The surface covered by this binder is mixed in character. Exposed aromatic rings lie among arginines, a lysine, acidic residues and small polar loops, so a partner has to offer both greasy packing and well-placed charge. The target is an NRDE family protein from Imperialibacter, and the binder is a 64-residue minibinder made of three helices. The structures described here, and every change in binding, were computed by a model judging predicted interfaces; nothing was measured.

Target sequence: MCLITFAWKHHPNYQLILVANRDEFYERPTAPLGYWNDNPDILGGRDLKEGGTWMGMHRSGRMTAITNHRDLTNIKASAPSRGNLTKDFLAGTQSSPSFYEGVKGQLDLFNGFNLLTLENNELYYFNNIQKELLQVKPGIYGLSNAFLDTPWPKVQKAKRYFEVTLKKDHPSATEMIEWMGDGELAPDEQLPVTGVSADWEKQLSAMCIQTESYGTCCTTVITVDNNGRVEYTEKTYPKGNRKSGIITVQFPC

Starting binder sequence: MSEYMRQILQDIIIDMDEKETEIFLAEIQRAKAKSEPGSPKSKLLQEMIEMTENYIETLRRAAQ

The predicted pose of the binder on its target:
Amino acid sequence: MCLITFAWKHHPNYQLILVANRDEFYERPTAPLGYWNDNPDILGGRDLKEGGTWMGMHRSGRMTAITNHRDLTNIKASAPSRGNLTKDFLAGTQSSPSFYEGVKGQLDLFNGFNLLTLENNELYYFNNIQKELLQVKPGIYGLSNAFLDTPWPKVQKAKRYFEVTLKKDHPSATEMIEWMGDGELAPDEQLPVTGVSADWEKQLSAMCIQTESYGTCCTTVITVDNNGRVEYTEKTYPKGNRKSGIITVQFPC
Amino acid sequence: MSEYMRQILQDIIIDMDEKETEIFLAEIQRAKAKSEPGSPKSKLLQEMIEMTENYIETLRRAAQ
Repeated sequence: MCLITFAWKHHPNYQLILVANRDEFYERPTAPLGYWNDNPDILGGRDLKEGGTWMGMHRSGRMTAITNHRDLTNIKASAPSRGNLTKDFLAGTQSSPSFYEGVKGQLDLFNGFNLLTLENNELYYFNNIQKELLQVKPGIYGLSNAFLDTPWPKVQKAKRYFEVTLKKDHPSATEMIEWMGDGELAPDEQLPVTGVSADWEKQLSAMCIQTESYGTCCTTVITVDNNGRVEYTEKTYPKGNRKSGIITVQFPC
Repeated sequence: MSEYMRQILQDIIIDMDEKETEIFLAEIQRAKAKSEPGSPKSKLLQEMIEMTENYIETLRRAAQ
């Protein structure tokens, strides 16, 4: 997962609106959005290389999403997959505080991450750098490869699009997918150092990334309305061996 | 390279295995070969190559 923007208890008609891009190596084996064969109450895409996921929901209304938070000076090449954290949260029944307590002694085994957890109408955030569980207050947030709400150019751009969308009574997944798929490069005056960045720096700074071997594989929208109804939409982009498509799943929780 | 760009590159490569990282390195090397020597683009791509090569070495050491 490379970029998330979400509105938590901010929009008058929704508990949650979340929009995310997954950036990945195009040839990495991935299952599209669906209920899992080995745990049919879990809904999400799936990383078929490691068996976990970058985000998903349980039919009970549990939700989680994970982003990397990295420093190359602290790489753990034998680390467990961070997609196991998302899988374990979705498959379990613990509160977010109890889940955090259960894993906090093992956080240093993982490479750096940010984790969002939703259960029982409470949203939490933690990372393995600061090692603090925070209850998310009502508001609009962005999350990429730093801490929650770090104002990187792509995070701020996504939040600007989102603020416009959030003025509508019933924001559509189609609209949110459209602006989150925006490949427009950051303006040169926003880039550091030269004022005229290399094509690669501009491409890697975009909300929707496309290189020869790596880029945005899908855009996901999750909405939870005030009655607890979920709409989970995933657009898959046609790159590598992936077929273009949109999958929408709805359920009450 | 900016700290922002360094963190983005880290995110791209850190989930790659050695084979995937070699494929990505080859892409960066091709892009540098097409760039104007001594240009800001060529210098950025060289820094990206060095970071990616260091990561491949880290993966190889961890496999021993």

In the starting model, helix 1 of the binder ran past the target's Trp152, Pro153, Leu204 and Arg70. The loop after it and the start of helix 2 faced the target's Lys49 and Phe25. Further along, helices 2 and 3 closed around the target's Trp200, with binder Glu27 hydrogen-bonded to Thr211 and Ser213.

### Variant 1: p.Lys41Asp

Lys41 sits at the start of binder helix 3, where it formed a salt bridge with the target's Asp199. The replacement reversed its charge.

Predicted affinity was far higher, and p.Lys41Asp was carried into the parent sequence. Asp41 lay close to Asp199, an unfavorable pairing of like charges, but its side chain hydrogen-bonded to the backbone of the target's Trp200. Binder Ile28 and Leu44 also gained packing on Trp200. These new contacts probably outweighed the lost salt bridge.

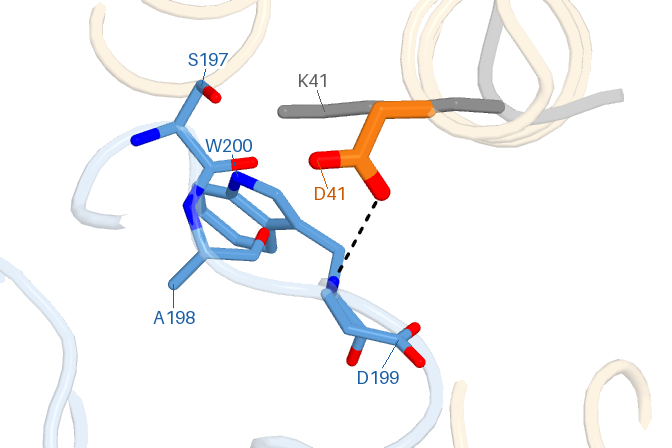
Close-up of p.Lys41Asp, with the old side chain in gray, the new one in orange and the target's Ser197, Ala198, Asp199 and Trp200 in blue. These views use one predicted model apiece and draw its polar contacts as dashes; the description keeps to bonds found in a majority of the models.

### Variant 2: p.Asp17Ser/p.Ile23Val/p.Glu27Gln/p.Leu45Met

Four binder positions changed together. Asp17, in the loop before helix 2, paired with the target's Lys49. Ile23 packed on Phe25, and Leu45 on Trp200. Glu27 packed on Trp200 and Glu212 and hydrogen-bonded to Thr211, Ser213 and the backbone of Glu212 and Ser213.

The combination was strongly disfavored by the calculation, and the parent sequence stayed as it was. The model no longer settled on a reliable placement for the binder, so there are no new contacts to read. Serine carries no charge to pair with Lys49, which may have contributed, but the four effects cannot be separated.

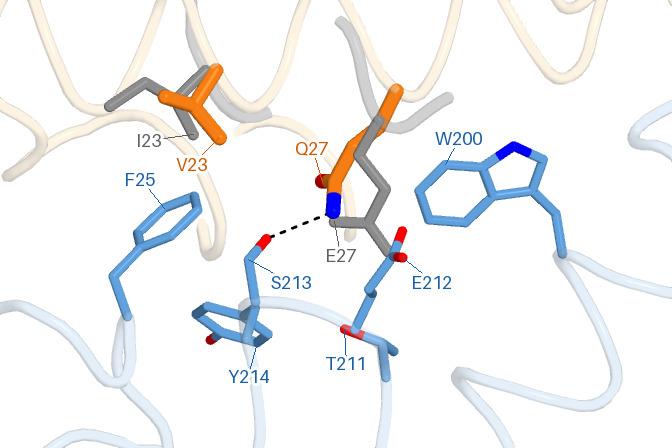
Close-up of p.Glu27Gln and p.Ile23Val, with the target's Phe25, Trp200, Thr211, Glu212, Ser213 and Tyr214.

### Variant 3: p.Gln7Glu/p.Ala31Leu

Gln7, on helix 1, packed on the target's Arg70. Ala31, on helix 2, lay against Trp200.

Binding was predicted to be severely impaired, again without a trustworthy placement, and the parent sequence was kept. Leucine is bulkier than alanine and may have crowded the contact with Trp200. A glutamate near Arg70 is not an obvious fault on charge grounds, and the pair was not tested separately.

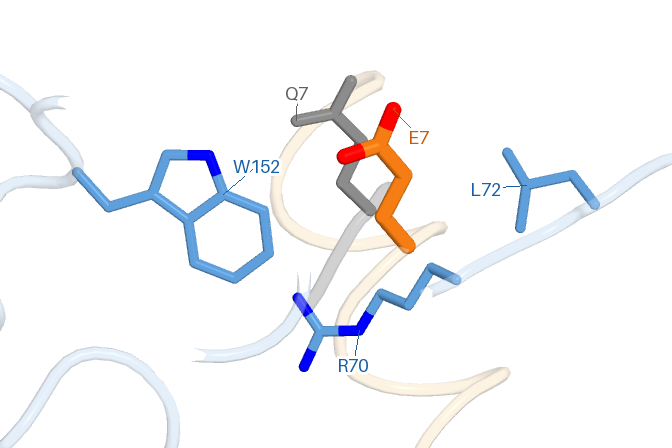
Close-up of p.Gln7Glu, with the target's Arg70, Leu72 and Trp152.

### Variant 4: p.Asp17Ile/p.Glu20Asp

Both replacements fell where the binder meets the target's Lys49. Asp17 packed on that lysine and formed a salt bridge with it. Glu20, at the start of helix 2, packed on Phe25 and formed salt bridges with Arg28 and Lys49.

Predicted affinity dropped sharply, and the parent sequence was unchanged. Once more the modelled complex was too uncertain to yield contacts. Isoleucine cannot pair with Lys49, a likely part of the loss, though the shorter Asp20 may also have mattered.

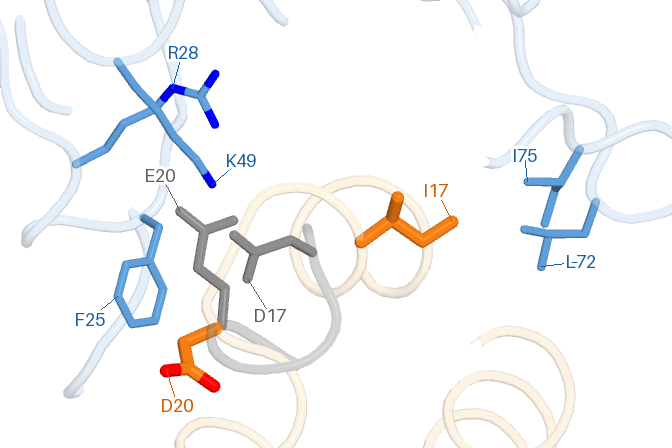
Close-up of p.Glu20Asp and p.Asp17Ile, with the variant laid onto the earlier design's pose beside the target's Phe25, Arg28, Lys49, Leu72 and Ile75.

### Variant 5: p.Tyr4Phe/p.Lys19Tyr/p.Ile23Val/p.Glu53Gln

Tyr4, on helix 1, packed on the target's Trp152, Pro153 and Ser205, while Ile23 packed on Phe25. Lys19 and Glu53 had no steady contact with the target.

This set was favored by the calculation, a plain gain, and all four replacements entered the parent sequence. Phe4 kept all three of the tyrosine's contacts, and Val23 still packed on Phe25. Tyr19 only grazed the target's Glu27, and Gln53 touched nothing. Elsewhere, binder Phe24 gained packing on Tyr214, while Ile14 lost Arg70. The less polar ring at position 4 may suit its surroundings, but the gain belongs to the group.

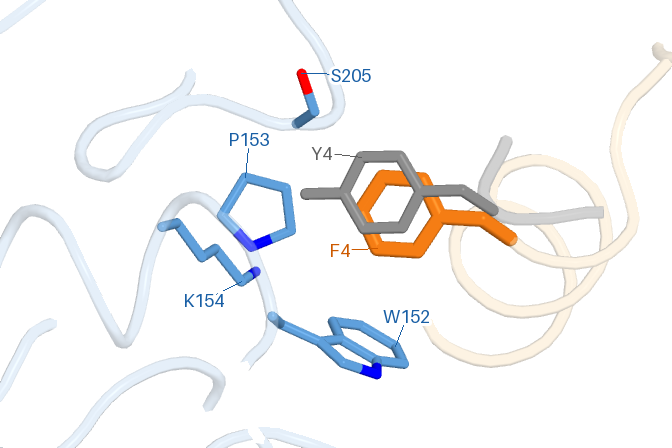
Close-up of p.Tyr4Phe, with the target's Trp152, Pro153, Lys154 and Ser205.

### Variant 6: p.Tyr19Phe/p.Glu20Ser/p.Phe24Gln/p.Ala31Val

All four positions lie on helix 2. Tyr19 brushed the target's Glu27, and Glu20 packed on Phe25 while pairing with Arg28 and Lys49. Phe24 packed on Tyr214, and Ala31 on Trp200.

Predicted affinity was much lower, so none of the four was kept. The model lost confidence in where the binder sat. Ser20 removed the negative charge facing Arg28 and Lys49, a plausible contributor among several.

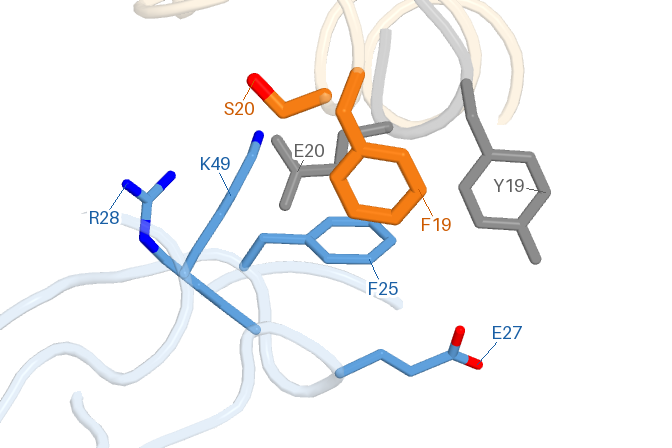
Close-up of p.Glu20Ser and p.Tyr19Phe, with the variant laid onto the earlier design's pose beside the target's Phe25, Glu27, Arg28 and Lys49.

### Variant 7: p.Lys34Arg

Lys34, near the end of helix 2, made no steady contact with the target. Arginine preserved its positive charge.

Predicted affinity was essentially unchanged, and the parent sequence kept Lys34. Arg34 made no steady contact either, although binder Tyr55 gained packing on the target's Leu72. A like-for-like charge swap away from the main contacts would be expected to matter little.

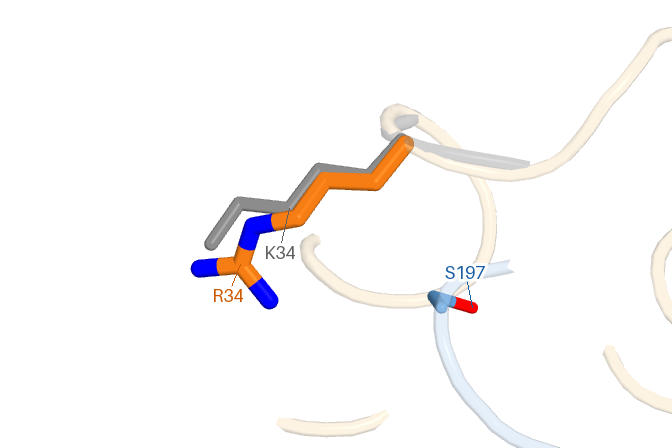
Close-up of p.Lys34Arg, with the target's Ser197.

### Variant 8: p.Met5Arg/p.Gln7Thr/p.Asp11Asn/p.Glu27Asp

Three of these positions are on helix 1. Met5 packed on the target's Glu201 and Leu204. Gln7 packed on Arg70 and Trp152, and its backbone hydrogen-bonded to Arg70. Asp11 packed on Arg70 and Asn145. On helix 2, Glu27 held its hydrogen bonds around Thr211, Glu212 and Ser213.

The calculation strongly disfavored this variant, and the parent sequence stood. No dependable interface was predicted. Aspartate is shorter than glutamate and may not have reached all of Glu27's partners, but any of the four changes could be responsible.

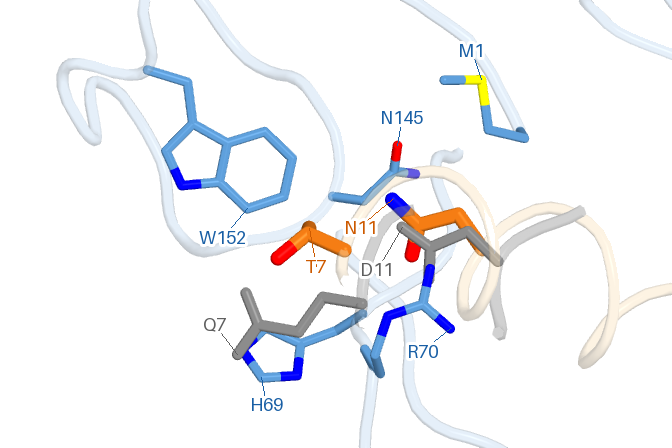
Close-up of p.Asp11Asn and p.Gln7Thr, with the target's Met1, His69, Arg70, Asn145 and Trp152.

### Variant 9: p.Lys34Arg/p.Thr52Val

The arginine at position 34 appeared again, now with a replacement on helix 3. Neither Lys34 nor Thr52 had a steady contact with the target.

Binding was predicted to improve, and both replacements joined the parent sequence. Arg34 skimmed Gly195, Val52 touched nothing, and binder Gln7 gained a hydrogen bond to Arg70. Since p.Lys34Arg alone had made no real difference to the same parent, the gain probably depended on Val52. The contacts do not show how.

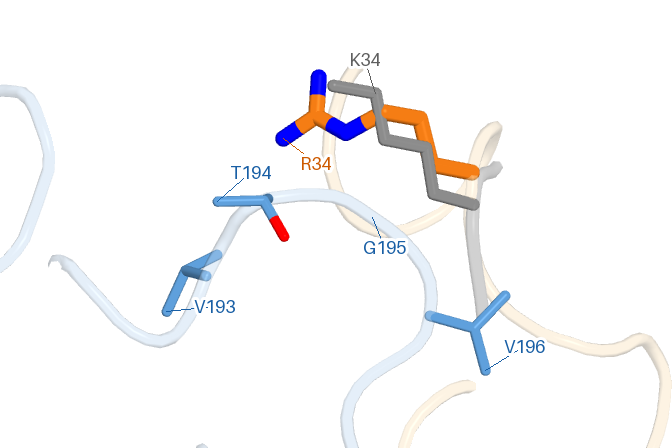
Close-up of p.Lys34Arg, with the target's Val193, Thr194, Gly195 and Val196.

### Variant 10: p.Phe4Ala/p.Glu36Val

Phe4 packed on the target's Trp152, Pro153 and Ser205. Glu36, in the loop between helices 2 and 3, had no steady contact.

Predicted affinity was lower, and the parent sequence retained both original residues. Ala4 lost all three contacts, and Val36 made none. Binder Asp11 gained packing on Arg70. The missing aromatic ring is the likelier cause, although the loop change was never tested alone.

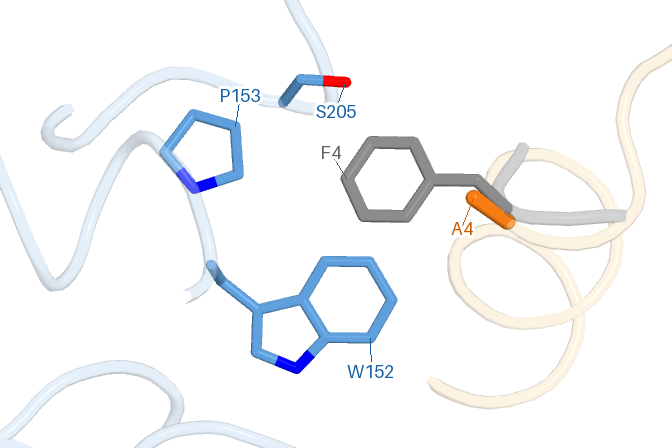
Close-up of p.Phe4Ala, with the target's Trp152, Pro153 and Ser205.

### Variant 11: p.Phe4Tyr/p.Asp11Ser/p.Val23Ile/p.Leu45Tyr

Phe4 again lay against Trp152, Pro153 and Ser205. Asp11 hydrogen-bonded to the target's Asn68 and Asn145 and packed on the latter. Val23 packed on Phe25, and Leu45 on Trp200.

The set was disfavored by the calculation, and the parent sequence did not change. Tyr4 kept Trp152 and Pro153 but not Ser205. Ser11 packed on Arg70 and Asn145 without the earlier hydrogen bonds, while Ile23 and Tyr45 kept their predecessors' partners. Gains by binder Ile8, Ile13 and Phe24 came with losses that included Gln7's hydrogen bond to Arg70. The poorer hydrogen bonding at position 11 may explain part of the drop.

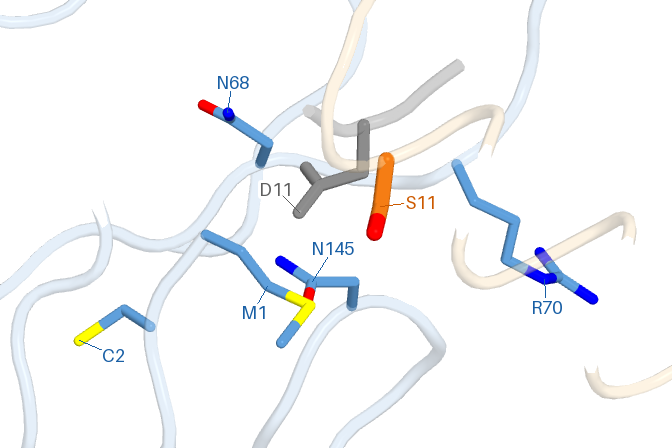
Close-up of p.Asp11Ser, with the target's Met1, Cys2, Asn68, Arg70 and Asn145.

### Variant 12: p.Ile28Leu

Ile28, on helix 2, packed on the target's Trp200. Leucine has the same number of carbons, arranged differently.

The calculation saw no meaningful difference, and Ile28 remained in the parent sequence. Leu28 packed on Trp200 too, as its similar size and hydrophobicity would suggest.

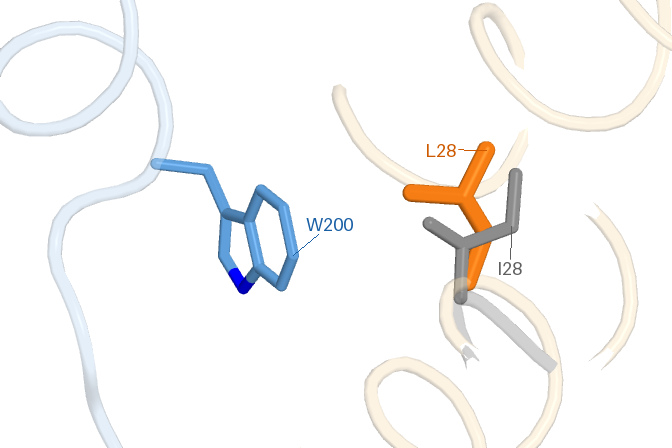
Close-up of p.Ile28Leu, with the target's Trp200.

### Variant 13: p.Glu36Asp/p.Leu59Met

Glu36 had no steady contact with the target, and Leu59, on helix 3, only grazed Ala77.

Binding was predicted to be impaired, and the parent sequence was retained. Met59 actually packed on Ala77, while Asp36 still touched nothing. Binder Ile8 lost its packing on Ser205, but these contacts do not convincingly explain the result.

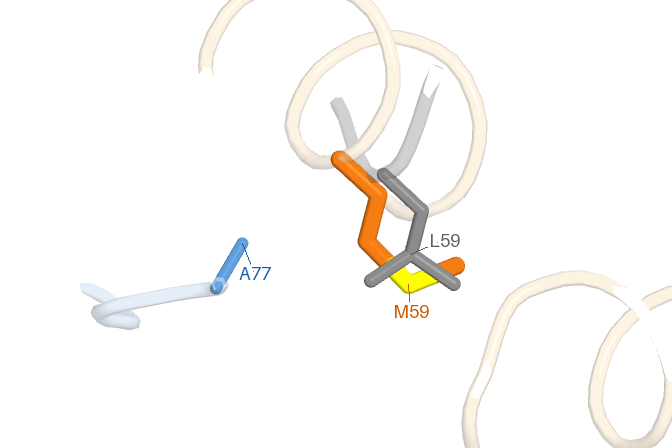
Close-up of p.Leu59Met, with the target's Ala77.

### Variant 14: p.Gln10His/p.Glu47Asp

Gln10, on helix 1, lightly touched the target's Asp71 and Ile75. Glu47, on helix 3, made no steady contact.

Predicted affinity was higher, and both replacements were carried forward. His10 packed on Arg70 and Ile75, while Asp47 remained without a contact. Nearby, binder Glu3 gained a salt bridge with Arg70, and Gln7 regained packing on Trp152. The new charge pairing probably helped, though the two replacements were not separated.

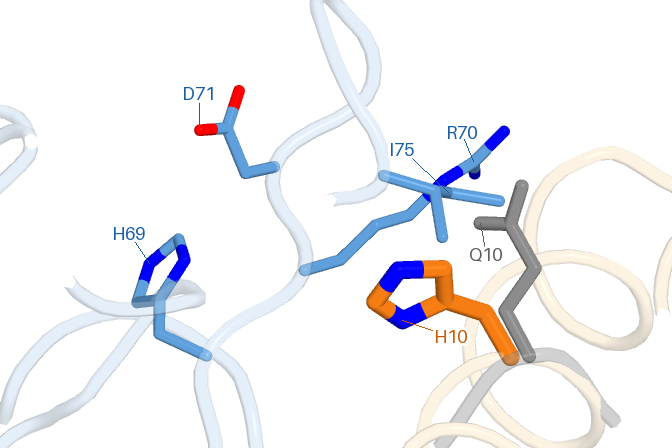
Close-up of p.Gln10His, with the target's His69, Arg70, Asp71 and Ile75.

### Variant 15: p.Glu20Gly

Glu20 packed on the target's Phe25 and formed a salt bridge with Lys49. Glycine removed the whole side chain.

This single replacement was predicted to impair binding severely, and Glu20 stayed. The model could not place the variant with confidence. Glycine can supply neither the charge for Lys49 nor the packing on Phe25, which probably accounts for much of the loss.

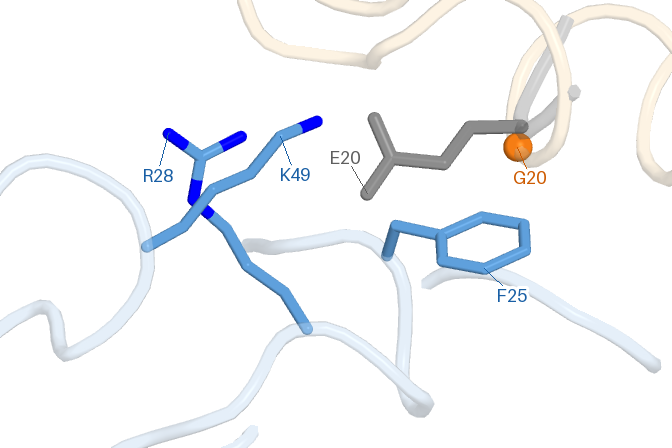
Close-up of p.Glu20Gly, with the variant laid onto the earlier design's pose beside the target's Phe25, Arg28 and Lys49.

### The final design

The best design overall was the parent sequence as it stood after p.Gln10His/p.Glu47Asp. Its predicted affinity was far higher than that of the starting binder.

Final binder sequence: MSEFMRQILHDIIIDMDEYETEVFLAEIQRAKARSEPGSPDSKLLQDMIEMVQNYIETLRRAAQ

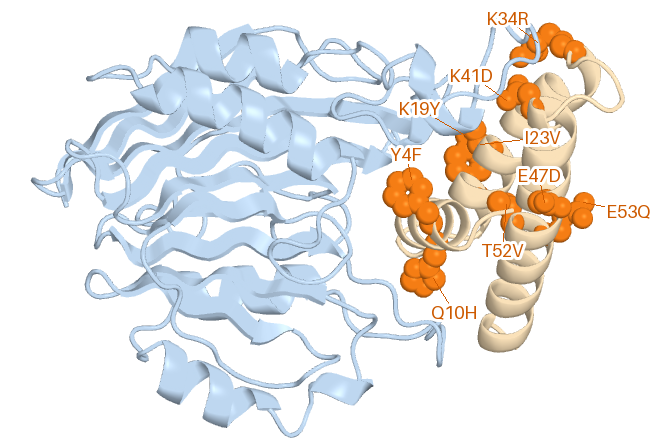
The whole final complex, with the target in pale blue, the binder in pale orange and the side chains that differ from the start shown as orange spheres.

### What this target wants from a binder

The predictions favor a negative charge facing the target's Lys49, with Glu20 the best-supported choice: glycine alone was severely disfavored, and aspartate and serine failed within combinations. Asp17 appears to support the same patch, though its replacements were never tested alone.

Against Trp152 and Pro153, position 4 favors an aromatic side chain. Phenylalanine has the best support, alanine looks poor, and tyrosine remains unresolved. Around Trp200, hydrophobic side chains suit the binder, and Ile28 and Leu28 were interchangeable. Ala31 is best kept small for now, since leucine and valine there appeared only in failed combinations. Asp41 has strong support from a single replacement, despite its closeness to Asp199.

Glu27 is worth preserving for its hydrogen bonds near Thr211 and Ser213, although the evidence from glutamine and aspartate is confounded. Near Arg70, the predictions favor His10 alongside an acidic Glu3. The main things to avoid are stripping the charge opposite Lys49 and removing the ring at position 4. Distance from the target does not guarantee neutrality either, as the gain that came with Val52 suggests.